Researcher: A tryptophan on a target loop, two positions from a phenylalanine, is the landmark of this site on an SCP domain-containing protein from Rhodobacterales.

The target sequence is: MTRIFLLAAAAAVTLSACAPSPLTTTEPRLGADGQPLPRVYNISRADESRILYRMLDSVNALRSQQRLASLELNSQLRAAAATHSRDMSVQNRPWAFGSDGSSPLDRVRNAGYTGEFLGQAISESFETELQTLEAWMDEPGPREIILDPQAREMGFAWLQEPGGKIWWTLVTGAPAGSGAQIAGL

The starting minibinder, of 68 residues, is: MTEEEFEKELKKLYKKFKKKLSKIKPSFSPSFIEVWLSGKSKETKEKWEKESKKFKKSYKKLKKKLNQ

Structure prediction before any mutation:
Amino acid sequence: MTRIFLLAAAAAVTLSACAPSPLTTTEPRLGADGQPLPRVYNISRADESRILYRMLDSVNALRSQQRLASLELNSQLRAAAATHSRDMSVQNRPWAFGSDGSSPLDRVRNAGYTGEFLGQAISESFETELQTLEAWMDEPGPREIILDPQAREMGFAWLQEPGGKIWWTLVTGAPAGSGAQIAGL
Amino acid sequence: MTEEEFEKELKKLYKKFKKKLSKIKPSFSPSFIEVWLSGKSKETKEKWEKESKKFKKSYKKLKKKLNQ
Repeated sequence: MTRIFLLAAAAAVTLSACAPSPLTTTEPRLGADGQPLPRVYNISRADESRILYRMLDSVNALRSQQRLASLELNSQLRAAAATHSRDMSVQNRPWAFGSDGSSPLDRVRNAGYTGEFLGQAISESFETELQTLEAWMDEPGPREIILDPQAREMGFAWLQEPGGKIWWTLVTGAPAGSGAQIAGL
Repeated sequence: MTEEEFEKELKKLYKKFKKKLSKIKPSFSPSFIEVWLSGKSKETKEKWEKESKKFKKSYKKLKKKLNQ
């Protein structure tokens, strides 16, 4: 049952006393520019905790390299992220707003978070959480969200469609202090 | 209003919103989908919230037409 090749970024290993792995390894489809099309990364329910903590640990490793405080998971920020990942899929629309017109600020407040909303990053892909983090770190805006010195808390969630597309949402915040952010009403 | 008409009008509304956001955050990339308010001035945060409220209001009006 377990298909290890779901870590498709890993080098193909042919080896063992069995036949050399078929050199007909799955060849990725190519786009018009000759680059491989994204591979399908299937997430099972058994994977959810592992994926969540791999993202948290990877974000915190990056923050540690910059001497920044580690982030802690927050269930209200996670609920806001989960709501938005699902809503982007329902809308089939990669944008910051929900189907009800809600902004990220609205969703964080609706989830009961009383701290300061700091940022939201989203992605639409077929790739892993770590590849998604790599893509975010390659862009100044999402990178600034990940490496925000004010951030203390993180919510991270996703929804994968039956066809394999994944809608990722990461939200950051800081516990209530003198600068609590005003949610729009 | 049909779903097709709604999608067309919504794309116009969102494009207008993104254009207004780019004027508030000159270095903001409209091609990357993020909302980042940490480190921004109080005036910039207020402008962003104001434009977001306007967008929400317009979106609700549009959605109401779809449901009729």

How do they fit together?

Modeller: All structures and binding effects here are computed, not measured, with each design judged by how a model scores its interface. The binder's two helices lie against the target loop bearing W95 and F97. Between them, a binder loop pairs its backbone with a target strand at L118 and Q120. Residues numbered above 90 are always the target's, and each change is made to the current lead, initially the starting design.

Researcher: What does L10D do in the binder's first helix?

Modeller: It is disfavored by the calculation. Leucine rests against the target's R93 and W95, and a short, charged aspartate is probably a poor substitute on that surface. The variant has no reliable pose, so its contacts are unknown.

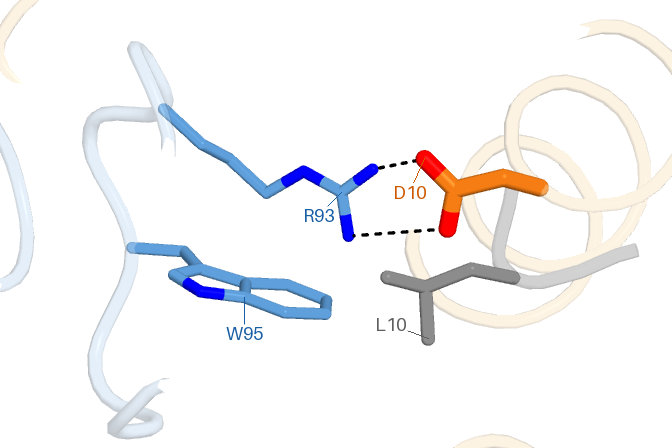
Binder change L10D beside target R93 and W95, with the old side chain gray, the new one orange and target residues blue. Throughout, dashed lines are the polar contacts of just the one model drawn; the discussion ignores those that don't recur across predictions.

Researcher: And Y59F, in the second helix?

Modeller: The score is about level, so tyrosine stays. It lies along target S99, D100 and G101 and hydrogen bonds to the S99 backbone. Phenylalanine lacks the hydroxyl, which suggests that bond matters little, though the new pose is uncertain.

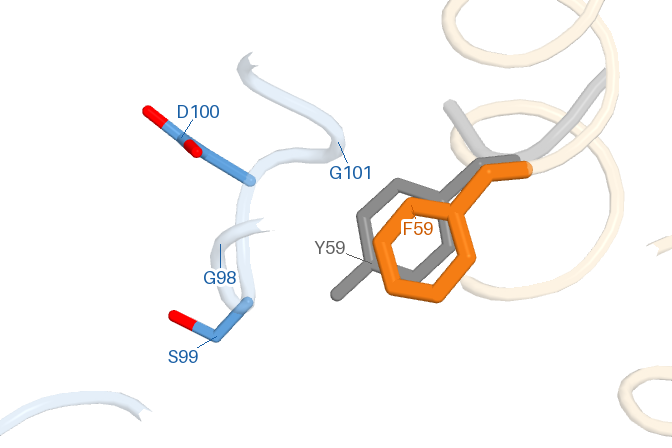
Y59F with target residues G98 to G101.

Researcher: How does L37F fare in the binder's loop?

Modeller: It is neither favored nor disfavored, and is not kept. Leucine touches target F117 and pairs with the L118 backbone, whereas phenylalanine meets G141, E144 and I145 in a shifted pose. Binder K25 gains a salt bridge to E144, while binder F32 leaves W136, E139 and P142. Gains and losses may cancel.

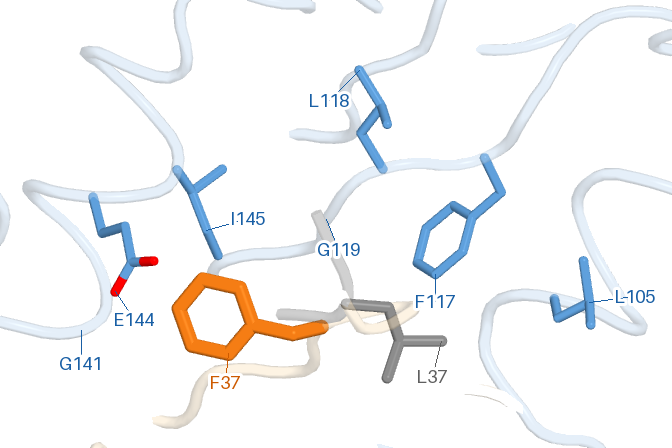
L37F with target F117, L118, G141, E144 and I145.

Researcher: What about E34W, in the same loop?

Modeller: This design is superior by the score and becomes the current lead. Glutamate sat against G141 and I145 on a target helix; tryptophan covers G141 and P142. Glycine and proline plausibly suit a flat ring better than a charge. Binder F32 also trades its contacts with W136, E139 and P142 for a backbone hydrogen bond to A96, which may contribute.

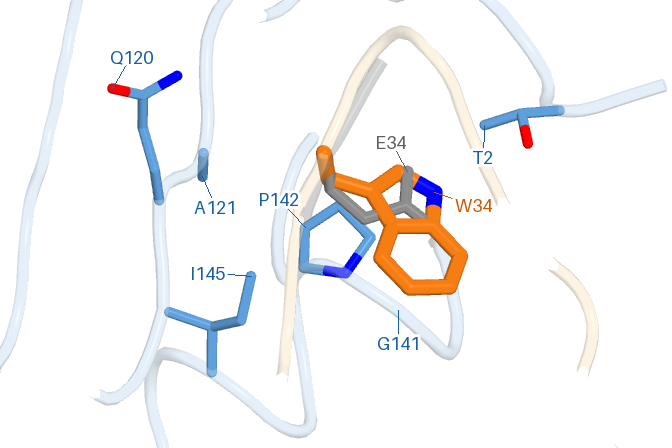
E34W with target G141, P142 and I145.

Researcher: What comes of K56W, in the second helix?

Modeller: The calculation favors it, so it joins E34W in the current lead. Lysine touched only target G101 in the preceding lead, while tryptophan spreads over W95, F97, S99, D100 and G101. Other contacts rearrange too: binder E49 swaps a salt bridge to R109 for a hydrogen bond to S103, and Y59 loses its bond to S99. The wider coverage is therefore not necessarily the cause.

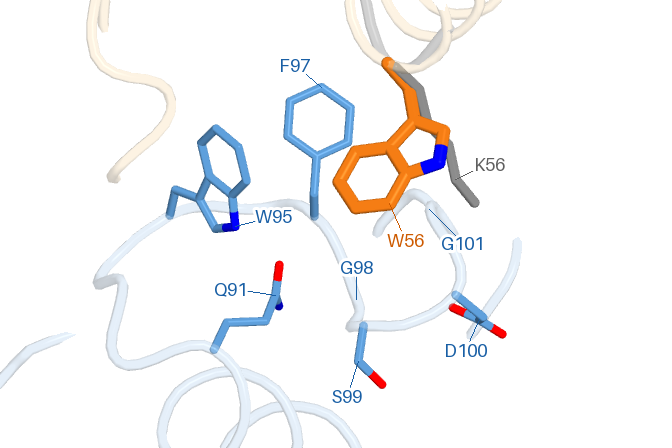
K56W with target W95, F97 and S99 to G101, the old binder laid onto the new pose.

Researcher: And W56Q at that position?

Modeller: The two are roughly tied by the score, and W56 stays. Glutamine touches target G101 and hydrogen bonds to the D100 backbone. A large ring thus seems unnecessary: a polar bond may stand in for its packing, or both residues may benefit from lacking lysine's charge.

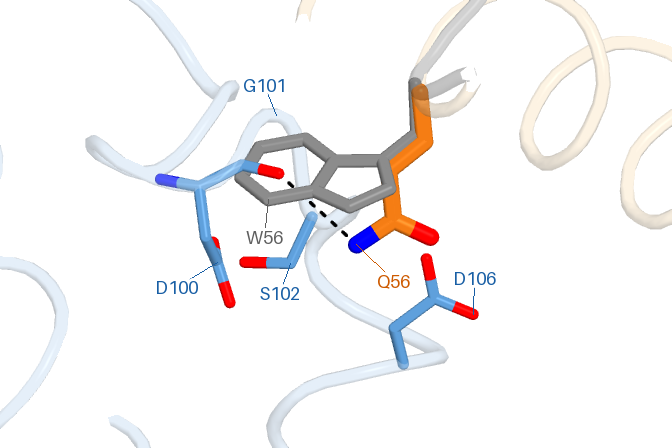
W56Q with target D100, G101, S102 and D106, the old binder laid onto the new pose.

Researcher: Back in the loop, what does V35A do?

Modeller: That design is inferior by the score. Alanine keeps the backbone hydrogen bond to target Q120 but loses valine's contacts with P104 and F117. The branched, nonpolar side chain apparently adds something that backbone pairing alone cannot.

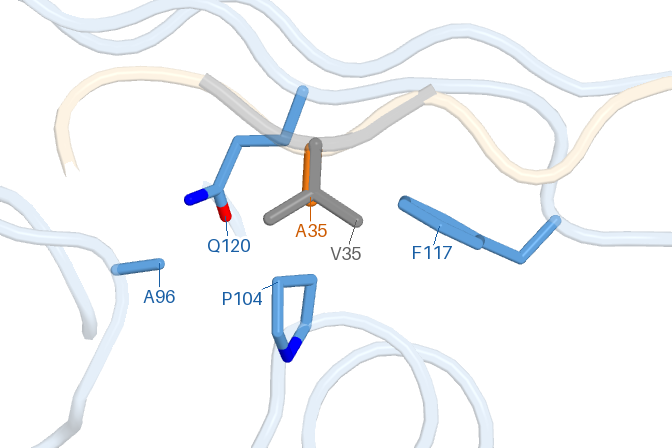
V35A with target A96, P104, F117 and Q120.

Researcher: How about S38H, further along the loop?

Modeller: It is strongly disfavored by the calculation. Serine nestles against target L118, pairs with its backbone and hydrogen bonds to D148. Histidine still bonds to D148 and lies against it and Q150, but the L118 contacts are gone. Its bulk probably pushes the loop off the strand.

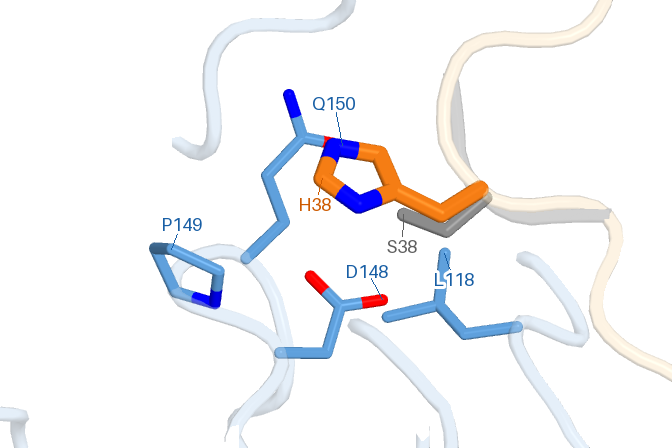
S38H with target L118, D148, P149 and Q150.

Researcher: What happens with F55D, in the second helix?

Modeller: The design is far inferior by the score. Phenylalanine sits against target W95 and F97, and aspartate would put a charge beside those rings while removing the aromatic packing. That is an inference, as the variant cannot be placed with confidence.

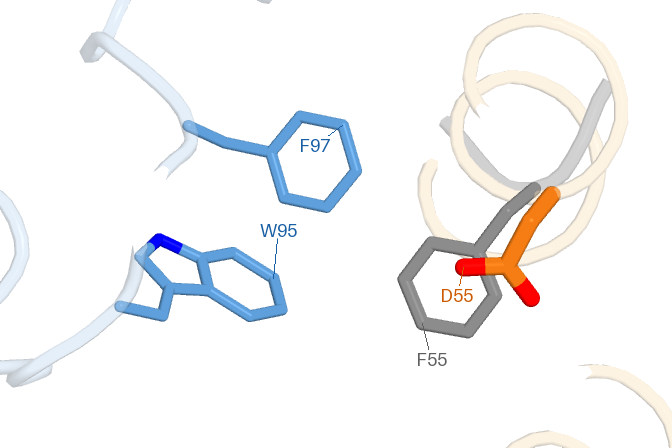
F55D with target W95 and F97, the variant laid onto the earlier design's pose.

Researcher: And F55H together with Y59L?

Modeller: The calculation heavily disfavors the pair. H55 makes no stable contact with the target, while L59 touches W95, as tyrosine does in the current lead. A new salt bridge from binder K53 to D106 does not rescue the design. Losing F55's hold on W95 and F97 is the likelier cause, but neither change is isolated here.

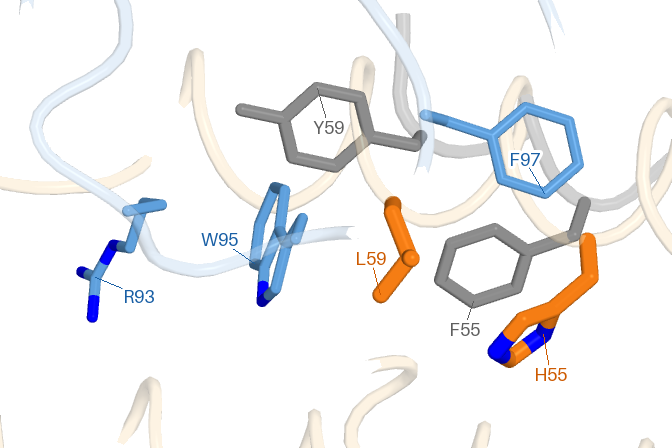
F55H and Y59L with target R93, W95 and F97.

Researcher: What does S38Q give in the loop?

Modeller: A design far inferior by the score, with no dependable pose. Glutamine can hydrogen bond, but it may be too long to sit where serine meets target L118 and D148.

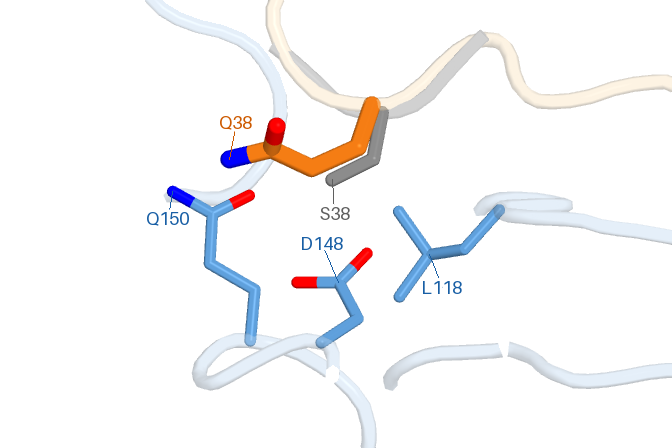
S38Q with target L118, D148 and Q150.

Researcher: And S38T?

Modeller: It is disfavored, though less severely than histidine or glutamine. Threonine keeps the bond to target D148 and touches L118, D148 and Q150. It also hydrogen bonds to the L118 backbone, but serine's backbone-to-backbone pairing is lost. Even an extra methyl group seems to disturb the fit.

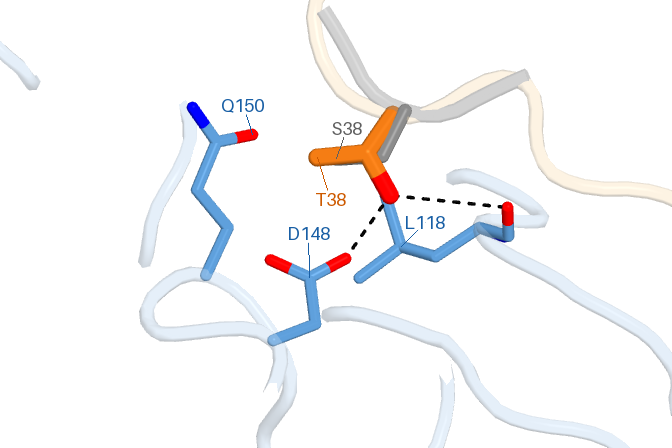
S38T with target L118, D148 and Q150.

Researcher: How does S52M do in the second helix?

Modeller: It is favored by the calculation, and the current lead now carries E34W, S52M and K56W. Both serine and methionine touch target F97, so the contacts alone do not explain the gain. A longer, nonpolar side chain may cover that ring more fully.

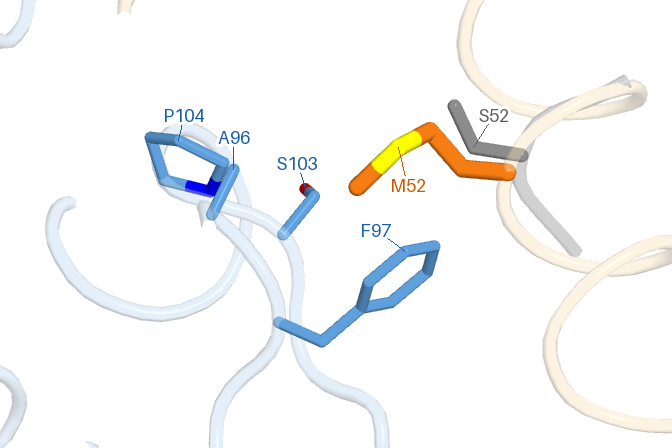
S52M with target A96, F97, S103 and P104.

Researcher: What about S38M in the loop with W56L in the second helix?

Modeller: Together they are far inferior by the score, and no trustworthy pose emerges. At stake are serine's bonds to target L118 and D148 and tryptophan's cover of F97 and S99 to G101. The other results at position 38 make methionine suspect, but leucine's share is unknown.

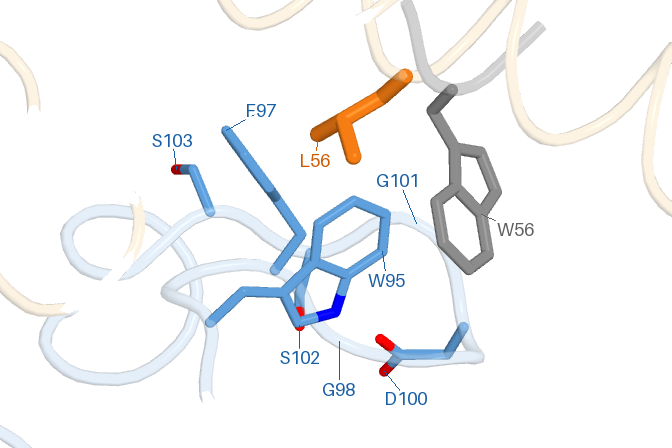
W56L with target W95, F97, D100 and G101.

Researcher: And F6I in the first helix with V35E in the loop?

Modeller: This pair is strongly disfavored by the calculation. Binder F6 only grazes target R93, whereas V35 sits against P104 and F117. A charge on that nonpolar patch is a plausible cause, but the pose is unresolved and the two effects cannot be separated.

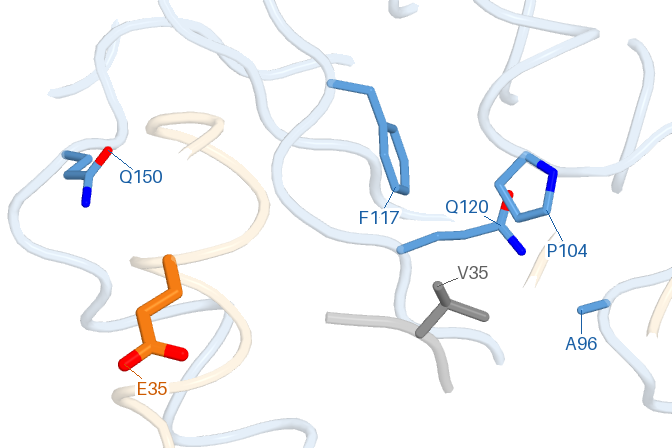
V35E with target P104, F117 and Q120, the variant laid onto the earlier design's pose.

Researcher: What about F32M in the loop with E49Q in the second helix?

Modeller: The design is superior by the score, and both changes enter the current lead. M32 keeps the contact with target W95 and the backbone bond to A96, but drops F97. E49 hydrogen bonded to S103 while lying near the like charge of D106; neutral Q49 bonds to both and touches L105. Relief of that repulsion is a reasonable explanation, although neither change can be credited alone.

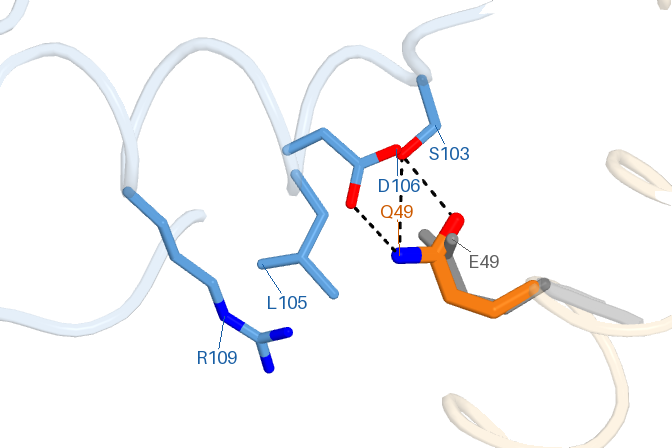
E49Q with target S103, L105, D106 and R109.

Researcher: What does G39L do in the loop?

Modeller: The calculation disfavors it by a wide margin. Glycine only brushes target Q150, and the variant has no reliable pose, so contacts say little. The loop may need glycine's backbone freedom, or lack room for leucine.

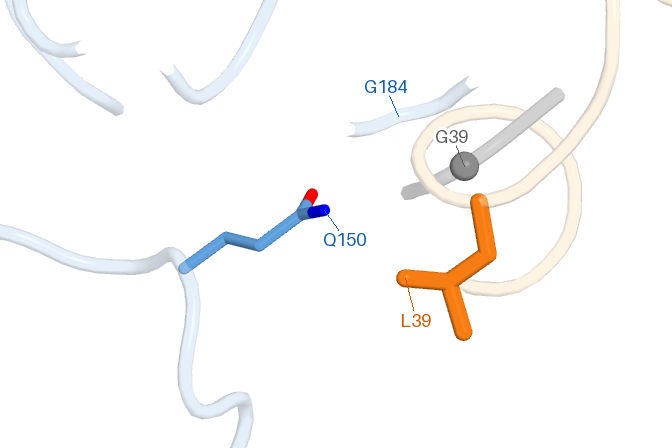
G39L with target Q150 and G184.

Researcher: And S38W, next door?

Modeller: It is far inferior by the score. Like histidine, tryptophan bonds to target D148 and lies against it and Q150, while giving up L118. Binder W36 also loses its packing against D148. Again, bulk appears to cost the strand pairing.

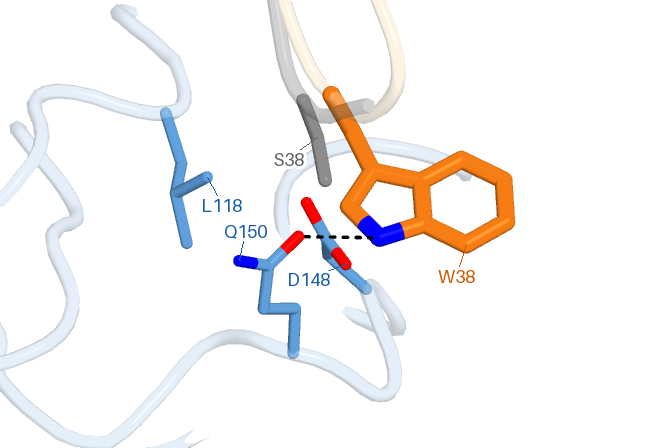
S38W with target L118, D148 and Q150.

Researcher: Which design comes out best overall?

Modeller: The one carrying F32M, E34W, E49Q, S52M and K56W. It is far superior to the start by the score, and its interface is predicted with confidence.

Its sequence is: MTEEEFEKELKKLYKKFKKKLSKIKPSFSPSMIWVWLSGKSKETKEKWQKEMKKFWKSYKKLKKKLNQ

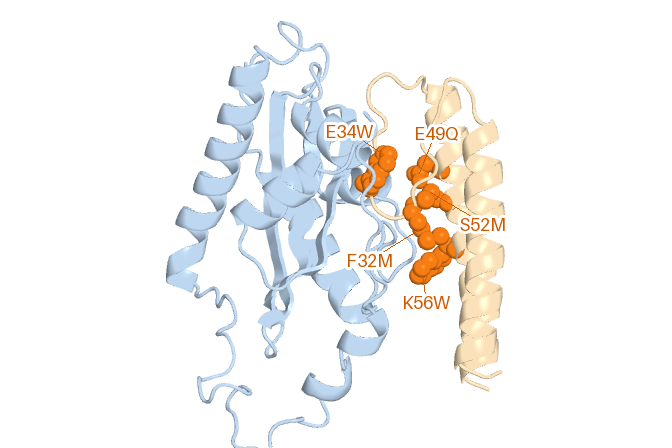
The whole final complex, with the target pale blue, the binder pale orange and side chains that differ from the start as orange spheres.

Researcher: What does this target want from a binder?

Modeller: The predictions favor a loop whose backbone pairs with the target: binder position 32 with A96, 35 with Q120, and 37 and 38 with L118. Along it, they favor tryptophan at 34 over G141 and P142, valine at 35 against P104 and F117, a small serine at 38 bonding to D148, and glycine at 39.

On the second helix, they favor phenylalanine at 55 against W95 and F97, and methionine at 52 beside F97. Position 56 accepts tryptophan or glutamine. Neutral glutamine at 49 appears to suit the acidic D106, though it is seen only alongside M32.

The changes to avoid, by these predictions, are enlarging residues 38 or 39, trimming V35, and putting acidic side chains in place of the nonpolar ones at 10, 55 and probably 35.